User: An arginine on one of the target's helices offers a binder both a positive charge and a long flank to pack against. What are the proteins involved?

The target is a tetratricopeptide repeat protein from Actinomycetes, possibly one domain of it: MQEYERAVLFYEARDYAGAARILRPLVDAEPRKLGTRLLLARAYYHSAQLGRAEAELRAVLEQDPAEAYAHLVLGRTLERQNRPVEAIRHLRLAEAMTGGGARE

The starting nanobody is: QVQLVESGGGLVQPGGSLRLSCAASGFPLRYAHNSWVRQAPGEGFEWVSSINMDGDTKDGDSAKGRFTTSRDDAKNTLYLQMSNLQPEDTGVYYCATRRFDVFGMDIKSWGQGTQVTVSS

Predicted complex (target, then binder):
């Protein structure tokens, strides 16, 4: 938990690469903690490590295919990778799973 | 839109207890990093506690041993159970969230706060 909160401090300071370096070992030690993995993916997303973000998000979806926020983050990651056809499928799934709760 | 509404504050004697609630709408709290933050009169903001997406909690030094943070995902509500309250705990208590929004941006949201007053 202390290392997680340290990663959050880096993330909040917009040092996303630093947050990811702290989070990587935490995810490796507890790979089934999906929340920690999602934060790592968001840190990769914001530090433009888009391939790494995608890999983590797909790992979340392997464990929970209905995880709406993993689909959301993955969709935005794929857009930044210039893969809009694949991205829209995930963004549509995120909207459908939340009943259209995503902001317009 | 996301709204955070704190409640449960009030006047209490030293040594007393209160349970604060933060009801959220527009966003599931389980997908966010949730925090309690307080501000005493004339002071800056002080972090009280946090709970992450996995349900793990961390307390600030002032809260350690006296306050318990929890989240009820079914009610989409964050709680702060405070015990052994002292006059220095007086202030406005806010819940705050940080989330990844539908546009790919990190968004912070704060509630309006609930007043806690500890006095004889």
């Amino acid at each position: 938990m202390q290392e997680y909160e340290r990663a959050v401090l880096f993330y909040e300071a917009r040092d996303y690469a630093g947050a990811a370096r702290i989070l990587r070992p935490l995810v490796d030690a507890e790979p089934r903690k999906l929340g920690t993995r999602l934060l790592l993916a968001r840190a990769y997303y914001h530090s433009a490590q888009l391939g790494r973000a995608e890999a983590e998000l797909r790992a979340v979806l392997e464990q929970d295919p209905a995880e709406a926020y993993a689909h959301l983050v993955l969709g935005r990651t794929l857009e930044r990778q210039n893969r809009p056809v694949e991205a829209i499928r995930h963004l549509r799934l995120a909207e459908a799973m939340t009943g259209g709760g995503a902001r317009e | 839109q996301v709204q955070l509404v704190e409640s449960g504050g009030g006047l209490v004697q030293p040594g007393g207890s209160l349970r604060l609630s933060c009801a959220a709408s527009g966003f599931p709290l389980r997908y966010a990093h949730n925090s309690w933050v307080r501000q005493a009169p004339g002071e800056g903001f002080e972090w009280v506690s946090s709970i992450n997406m996995d349900g793990d909690t961390k307390d600030g030094d002032s809260a350690k041993g006296r306050f318990t943070t929890s989240r009820d995902d079914a009610k989409n509500t964050l709680y702060l159970q405070m015990s052994n309250l002292q006059p220095e705990d007086t202030g406005v208590y806010y819940c705050a969230t940080r989330r990844f929004d539908v546009f790919g941006m990190d968004i912070k949201s704060w509630g309006q706060g609930t007043q806690v007053t500890v006095s004889s």

Model: That is the target's Arg42, with Tyr11 and His46 nearby. Every structure and binding effect here is a computed estimate, and none is measured. Numbering is sequential along each chain. Mutated residues are the nanobody's, and the partners they contact are the target's. Each mutant is compared with the template, the best design so far.

User: Rate Phe103Leu with Asp106Pro in CDR3 as positive, negative or null for affinity.

Model: Strongly negative, most likely, with no dependable pose. Phe103 only grazes Arg76, but Asp106 hydrogen-bonds to Tyr11 and His46 and pairs with Arg42. Proline's side chain can do neither.

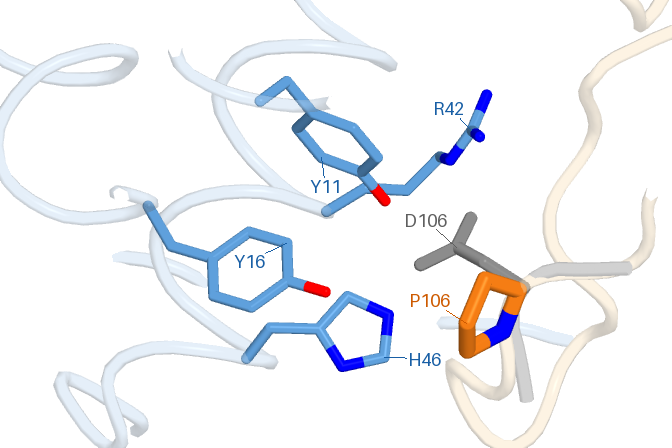
Asp106Pro laid onto the template's pose near Tyr11, Arg42 and His46, with the old side chain gray, the new one orange and target residues blue. Throughout, dashed lines are the polar contacts of just the one model drawn; the discussion ignores those that don't recur across predictions.

User: After Ser50Asn, Asp54Gln and Arg99Ala, does the binder attach better?

Model: No, it is predicted to attach far less well, and its placement is uncertain. Ser50 and Arg99 contribute little contact. Asp54, in CDR2, hydrogen-bonds to Thr36 and the backbone of Gly35 and Thr36, a fit that longer, neutral glutamine may spoil.

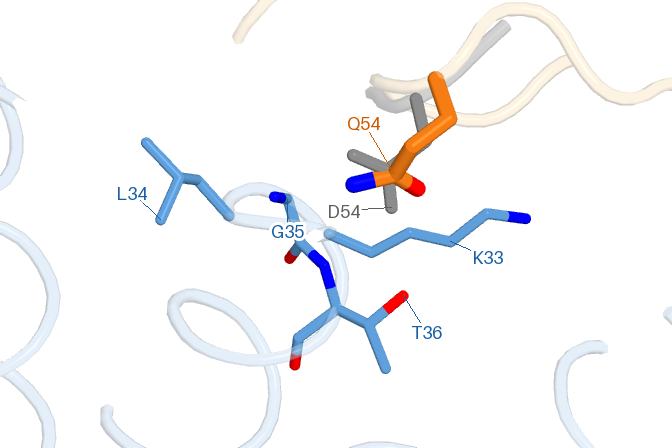
Asp54Gln overlaid on the template's pose, beside target Lys33 through Thr36.

User: Label His33Arg, Phe100Lys and Phe103Asn together as gain, loss or neutral.

Model: A large predicted loss, without a settled pose. CDR1's His33 hydrogen-bonds to Glu5, and Phe100 lies against Arg42, Tyr45, Leu72, Val73 and Arg76. Lysine there would put positive charge between two arginines.

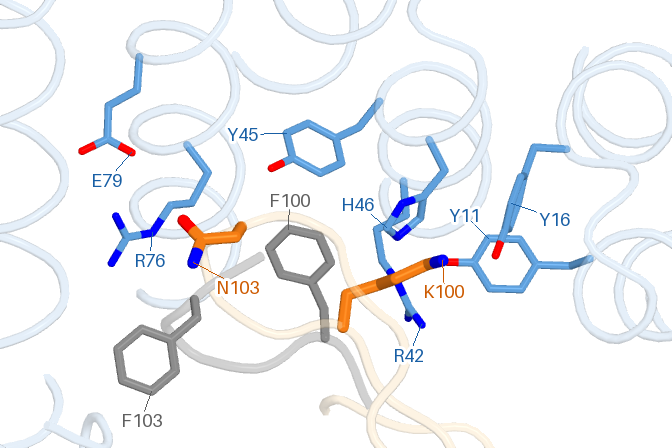
Phe100Lys and Phe103Asn on the template's pose, near target Arg42, Tyr45 and Arg76.

User: How does Asp101Phe alone rate?

Model: Very negative, most likely, and no reliable complex emerges. Asp101 merely brushes Leu72, so its contacts do not explain this.

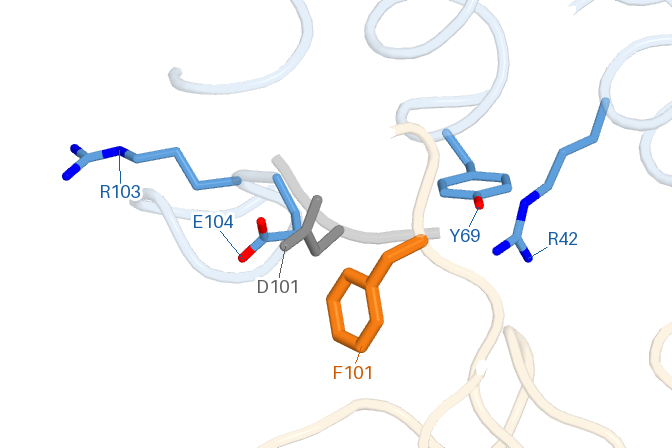
Asp101Phe with target Arg42, Tyr69, Arg103 and Glu104.

User: Do His33Asn, Asp54Leu and Gly104Ala improve attachment?

Model: No, expect much weaker attachment, with no trustworthy pose. Leucine cannot make Asp54's side-chain hydrogen bonds, though changing His33 at Glu5, or Gly104 near His46, could also matter.

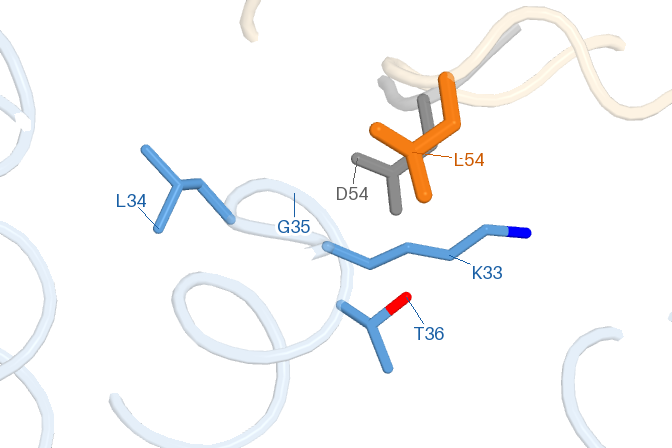
Asp54Leu superimposed on the template's pose at target Gly35 and Thr36.

User: Are Ser50Ile, Gly104Glu and Asp106Tyr a gain or a loss?

Model: A heavy computed loss, leaving the pose unresolved. Tyrosine gives up Asp106's salt bridge to Arg42, and all three add bulk that may not fit.

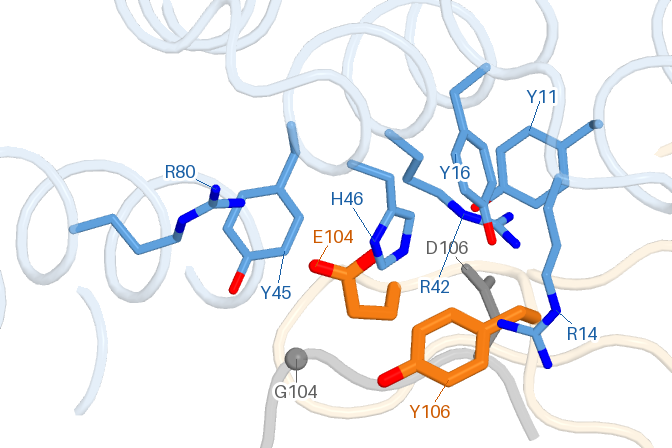
Asp106Tyr and Gly104Glu on the template's pose, around target Tyr11, Arg42 and His46.

User: Rate Phe27Tyr, Asp56Phe and Arg98Gly.

Model: Sharply negative, most likely, with no credible docking. Phe27 hardly reaches Tyr69, but the other mutations remove salt bridges, Asp56's to Lys33 and Arg98's to Glu12.

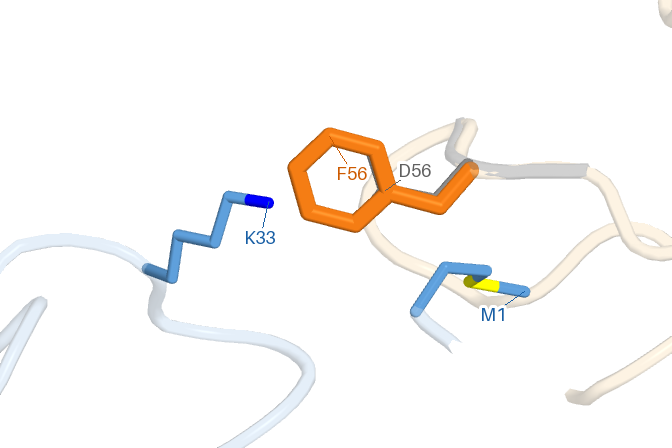
Asp56Phe overlaid on the template's pose by target Met1 and Lys33.

User: Does the binder attach better after Arg98Leu, in CDR3?

Model: Yes, far better in the prediction, and this becomes the template. Arginine's salt bridge to Glu12 goes, but leucine packs against Tyr11 and Glu12, while the binder's Lys108 takes over the pairing. The design seems to gain nonpolar contact without leaving that charge unpartnered.

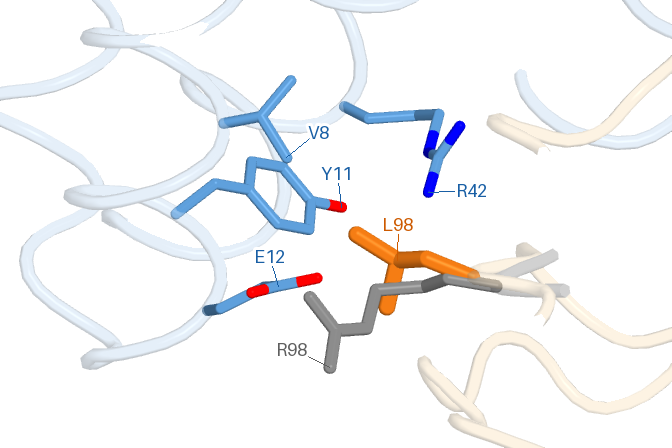
Arg98Leu among target Val8, Tyr11, Glu12 and Arg42.

User: Label Asp101Phe on this template.

Model: A predicted loss. Where aspartate skims Leu72, the ring contacts Leu38, Arg42, Tyr69 and Val73. However, neighboring Phe100 leaves Tyr45 for Tyr11 and Leu39, and the binder's Asn52 and Lys58 lose Met1. The rearrangement apparently costs more than the ring earns.

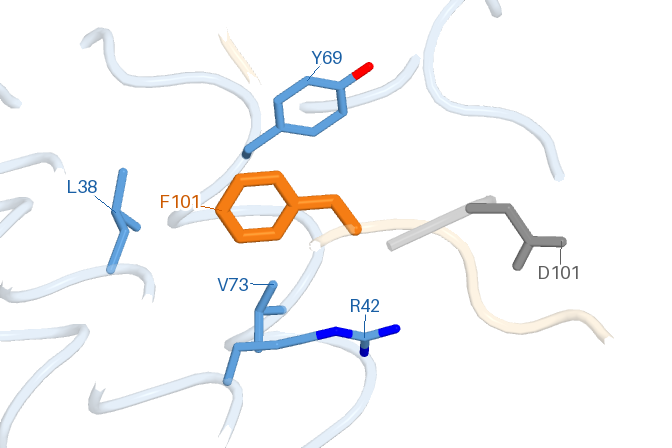
Asp101Phe near target Leu38, Arg42, Tyr69 and Val73, with the old binder laid onto the new pose.

User: Rate Tyr31Leu with Asp54Gly.

Model: Strongly negative, most likely, and the binder finds no clear position. CDR1 loses the ring resting on Tyr69, and CDR2 loses the carboxylate holding Gly35 and Thr36. Either could be responsible.

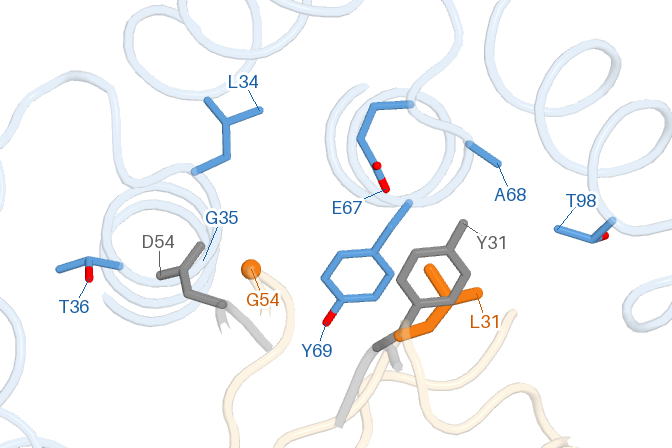
Asp54Gly and Tyr31Leu with target Gly35, Thr36, Glu67 and Tyr69.

User: Is attachment better with Leu98Phe and Lys108Tyr?

Model: No, it is modelled as far poorer, with a doubtful pose. Lys108's salt bridge to Glu12 disappears, and phenylalanine may crowd the spot that leucine fills by Tyr11.

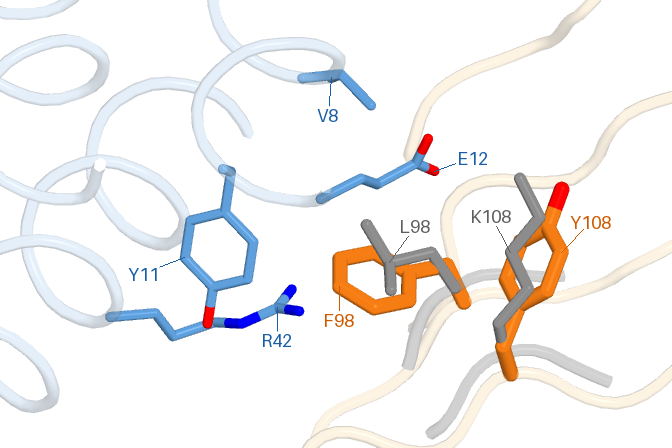
Leu98Phe and Lys108Tyr near target Tyr11 and Glu12.

User: Label Ser50Asn, Asn52Met and Lys108Tyr.

Model: A large expected loss, again without a firm pose. The Glu12 pairing goes here too, but Ser50's hydrogen bond to Glu5 and Asn52's packing on Met1 and Tyr4 are also at stake.

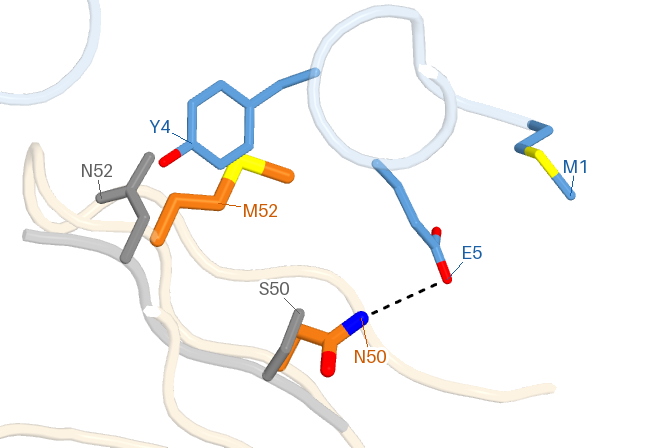
Asn52Met and Ser50Asn beside target Met1, Tyr4 and Glu5.

User: Rate His33Tyr with Lys58Tyr.

Model: Positive, most likely, and both carry forward. His33 contacts Glu5 and Val8, whereas Tyr33 packs against Tyr4 and Val8. Position 58 trades Met1 for Tyr4 and keeps Glu5. Aromatic packing around Tyr4 plausibly outweighs the hydrogen bonds to Glu5 lost from His33 and Ser50, though neither mutation is tested alone.

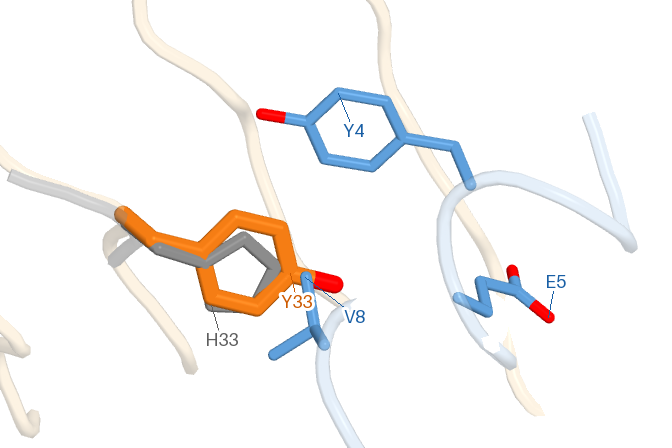
His33Tyr against target Tyr4, Glu5 and Val8.

User: Does it attach better after Tyr31Leu, Leu98Gly and Phe103Leu?

Model: No, the prediction is much worse, and the pose shifts. Leu31 still touches Tyr69 but lacks tyrosine's hydrogen bond to Glu67, and Gly98 gives up the packing on Tyr11 and most of that on Glu12. New contacts, including Leu103 on Leu72, apparently cannot compensate.

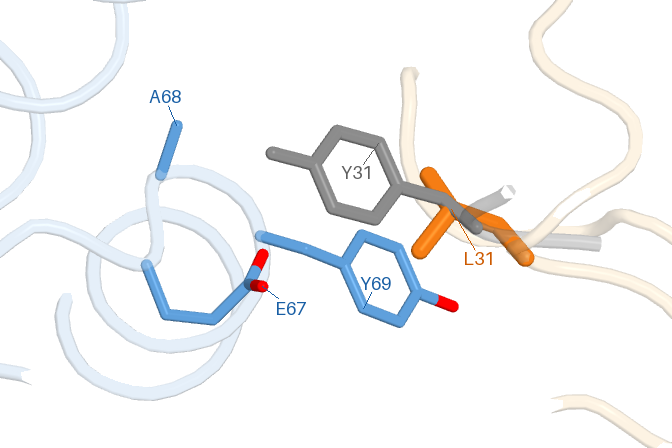
Tyr31Leu beside target Glu67, Ala68 and Tyr69.

User: Gain, loss or neutral for Met105Pro in CDR3?

Model: A large computed loss. Methionine has no lasting target contact, and proline only grazes Arg14. Its rigid backbone may reshape the loop, since Phe100 picks up Tyr11 and Leu39 while Leu98 loses Tyr11. The binder's Tyr31 and Met53 also lose contacts with Tyr69.

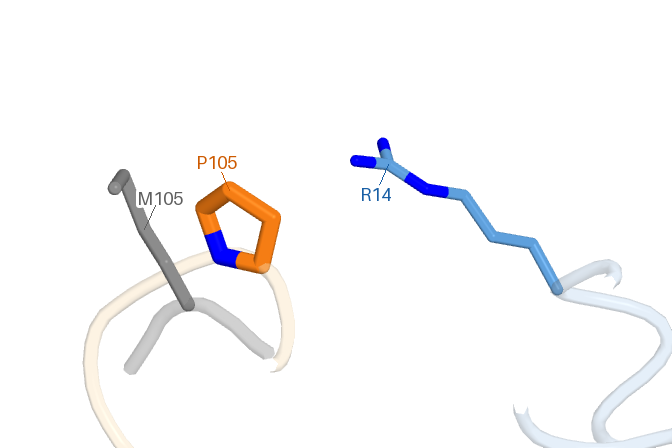
Met105Pro near target Arg14, with the old binder laid onto the new pose.

User: Rate Asp101Phe, Met105Pro and Asp106Pro together.

Model: Positive, most likely, making this the template. The pose shifts and Asp106's polar bonds go. Instead, Pro106 packs against Tyr11 and Tyr16, Pro105 rests on Arg14, and Phe101's backbone hydrogen-bonds to His46. Phe100 gains Tyr11 and Leu39. Each mutation appears earlier in a poorer mutant, so together they may support a loop shape that depends on the combination.

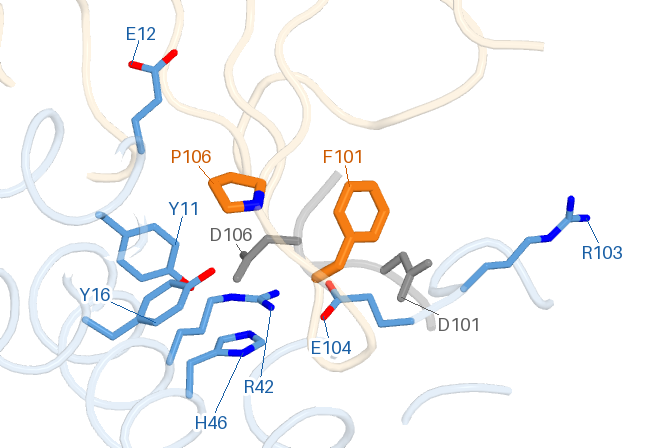
Asp106Pro and Asp101Phe with target Tyr11, Tyr16, Arg42 and His46.

User: Do Arg30Phe, Tyr31Phe and Val102Tyr strengthen attachment?

Model: No, it is expected to be far weaker. CDR1 loses both Arg30's salt bridge and Tyr31's hydrogen bond to Glu67. Tyr102 reaches Arg42, Tyr69 and Leu72, but drops valine's packing on Tyr45 and Arg76 and its backbone bond to Glu104.

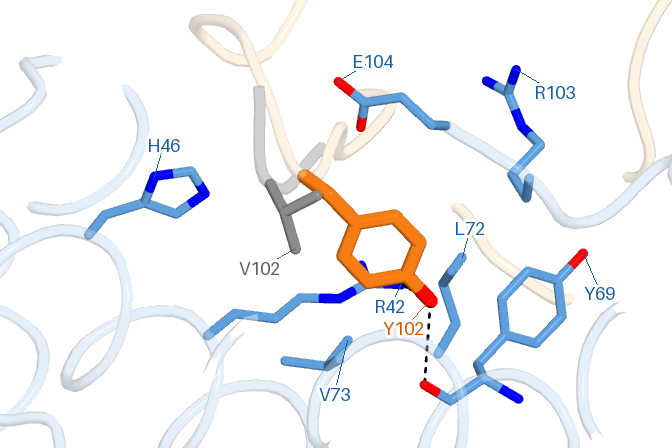
Val102Tyr among target Arg42, Tyr69, Leu72, Val73 and Glu104.

User: Label Phe100Lys with Val102Tyr.

Model: A severe predicted loss, with no convincing pose. Lysine brings like charge toward Arg42 and removes the ring lying on Tyr11 and Leu39. Tyrosine may also be too large for valine's place.

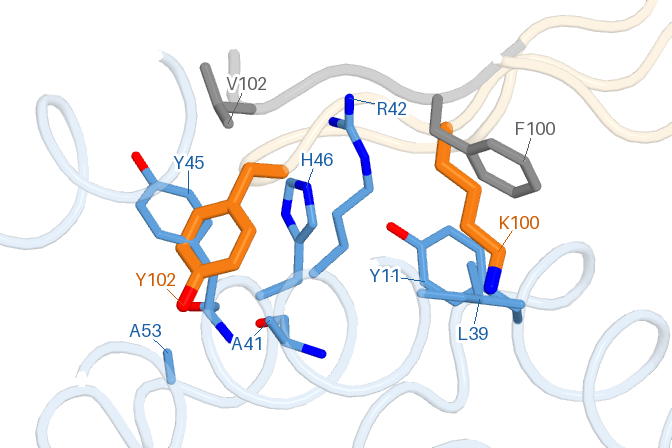
Val102Tyr and Phe100Lys on the template's pose, near target Tyr11, Leu39, Arg42 and Tyr45.

User: Rate Pro106Val.

Model: Very negative, most likely. Valine keeps Tyr11 but swaps Tyr16 for Glu12, and the binder's Tyr33 loses its contacts with Glu5, including a hydrogen bond. Both side chains are small and nonpolar, so proline's shape and backbone constraint probably matter in this loop.

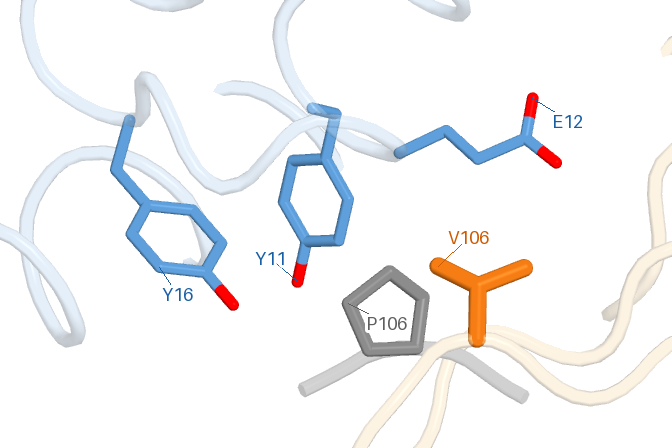
Pro106Val beside target Tyr11, Glu12 and Tyr16.

User: Which design comes out best?

Model: The one carrying His33Tyr, Lys58Tyr, Arg98Leu, Asp101Phe, Met105Pro and Asp106Pro. Its interface is confidently modelled, and it is predicted to bind far better than the start.

Its sequence is: QVQLVESGGGLVQPGGSLRLSCAASGFPLRYAYNSWVRQAPGEGFEWVSSINMDGDTYDGDSAKGRFTTSRDDAKNTLYLQMSNLQPEDTGVYYCATLRFFVFGPPIKSWGQGTQVTVSS

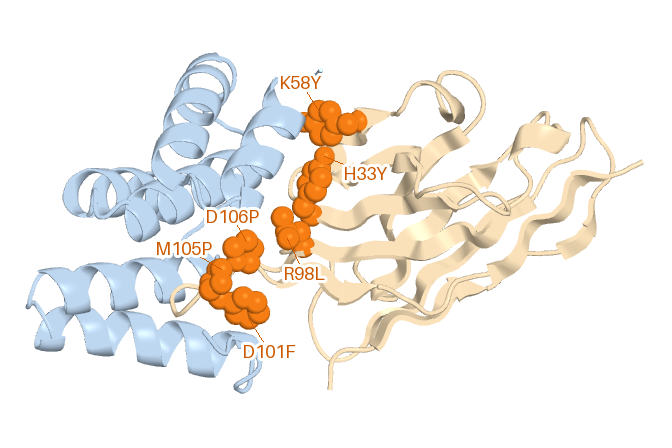
The whole final complex, target pale blue and binder pale orange, with side chains that differ from the start as orange spheres.

User: What does this target want from a binder?

Model: The predictions favor nonpolar packing in the middle, with polar anchors around it. In CDR3, that means Leu98 against the target's Glu12, Phe100 on Tyr11, Leu39 and Arg42, and compact Val102 by Tyr45 and Arg76. Phe101, Pro105 and Pro106 are favored as a set. Tyrosines at binder positions 33 and 58 suit the target's Tyr4.

The anchors to keep are Asp54 at the target's Gly35 and Thr36, Asp56 at Lys33, Arg30 and Tyr31 at Glu67, and Lys108 at Glu12, although none is mutated alone. The predictions discourage stripping these, and disfavor combinations with lysine at 100, tyrosine at 102, or glycine or phenylalanine at 98. They also argue against introducing Phe101 or Pro105 singly, or exchanging Pro106 for valine once the loop carries both.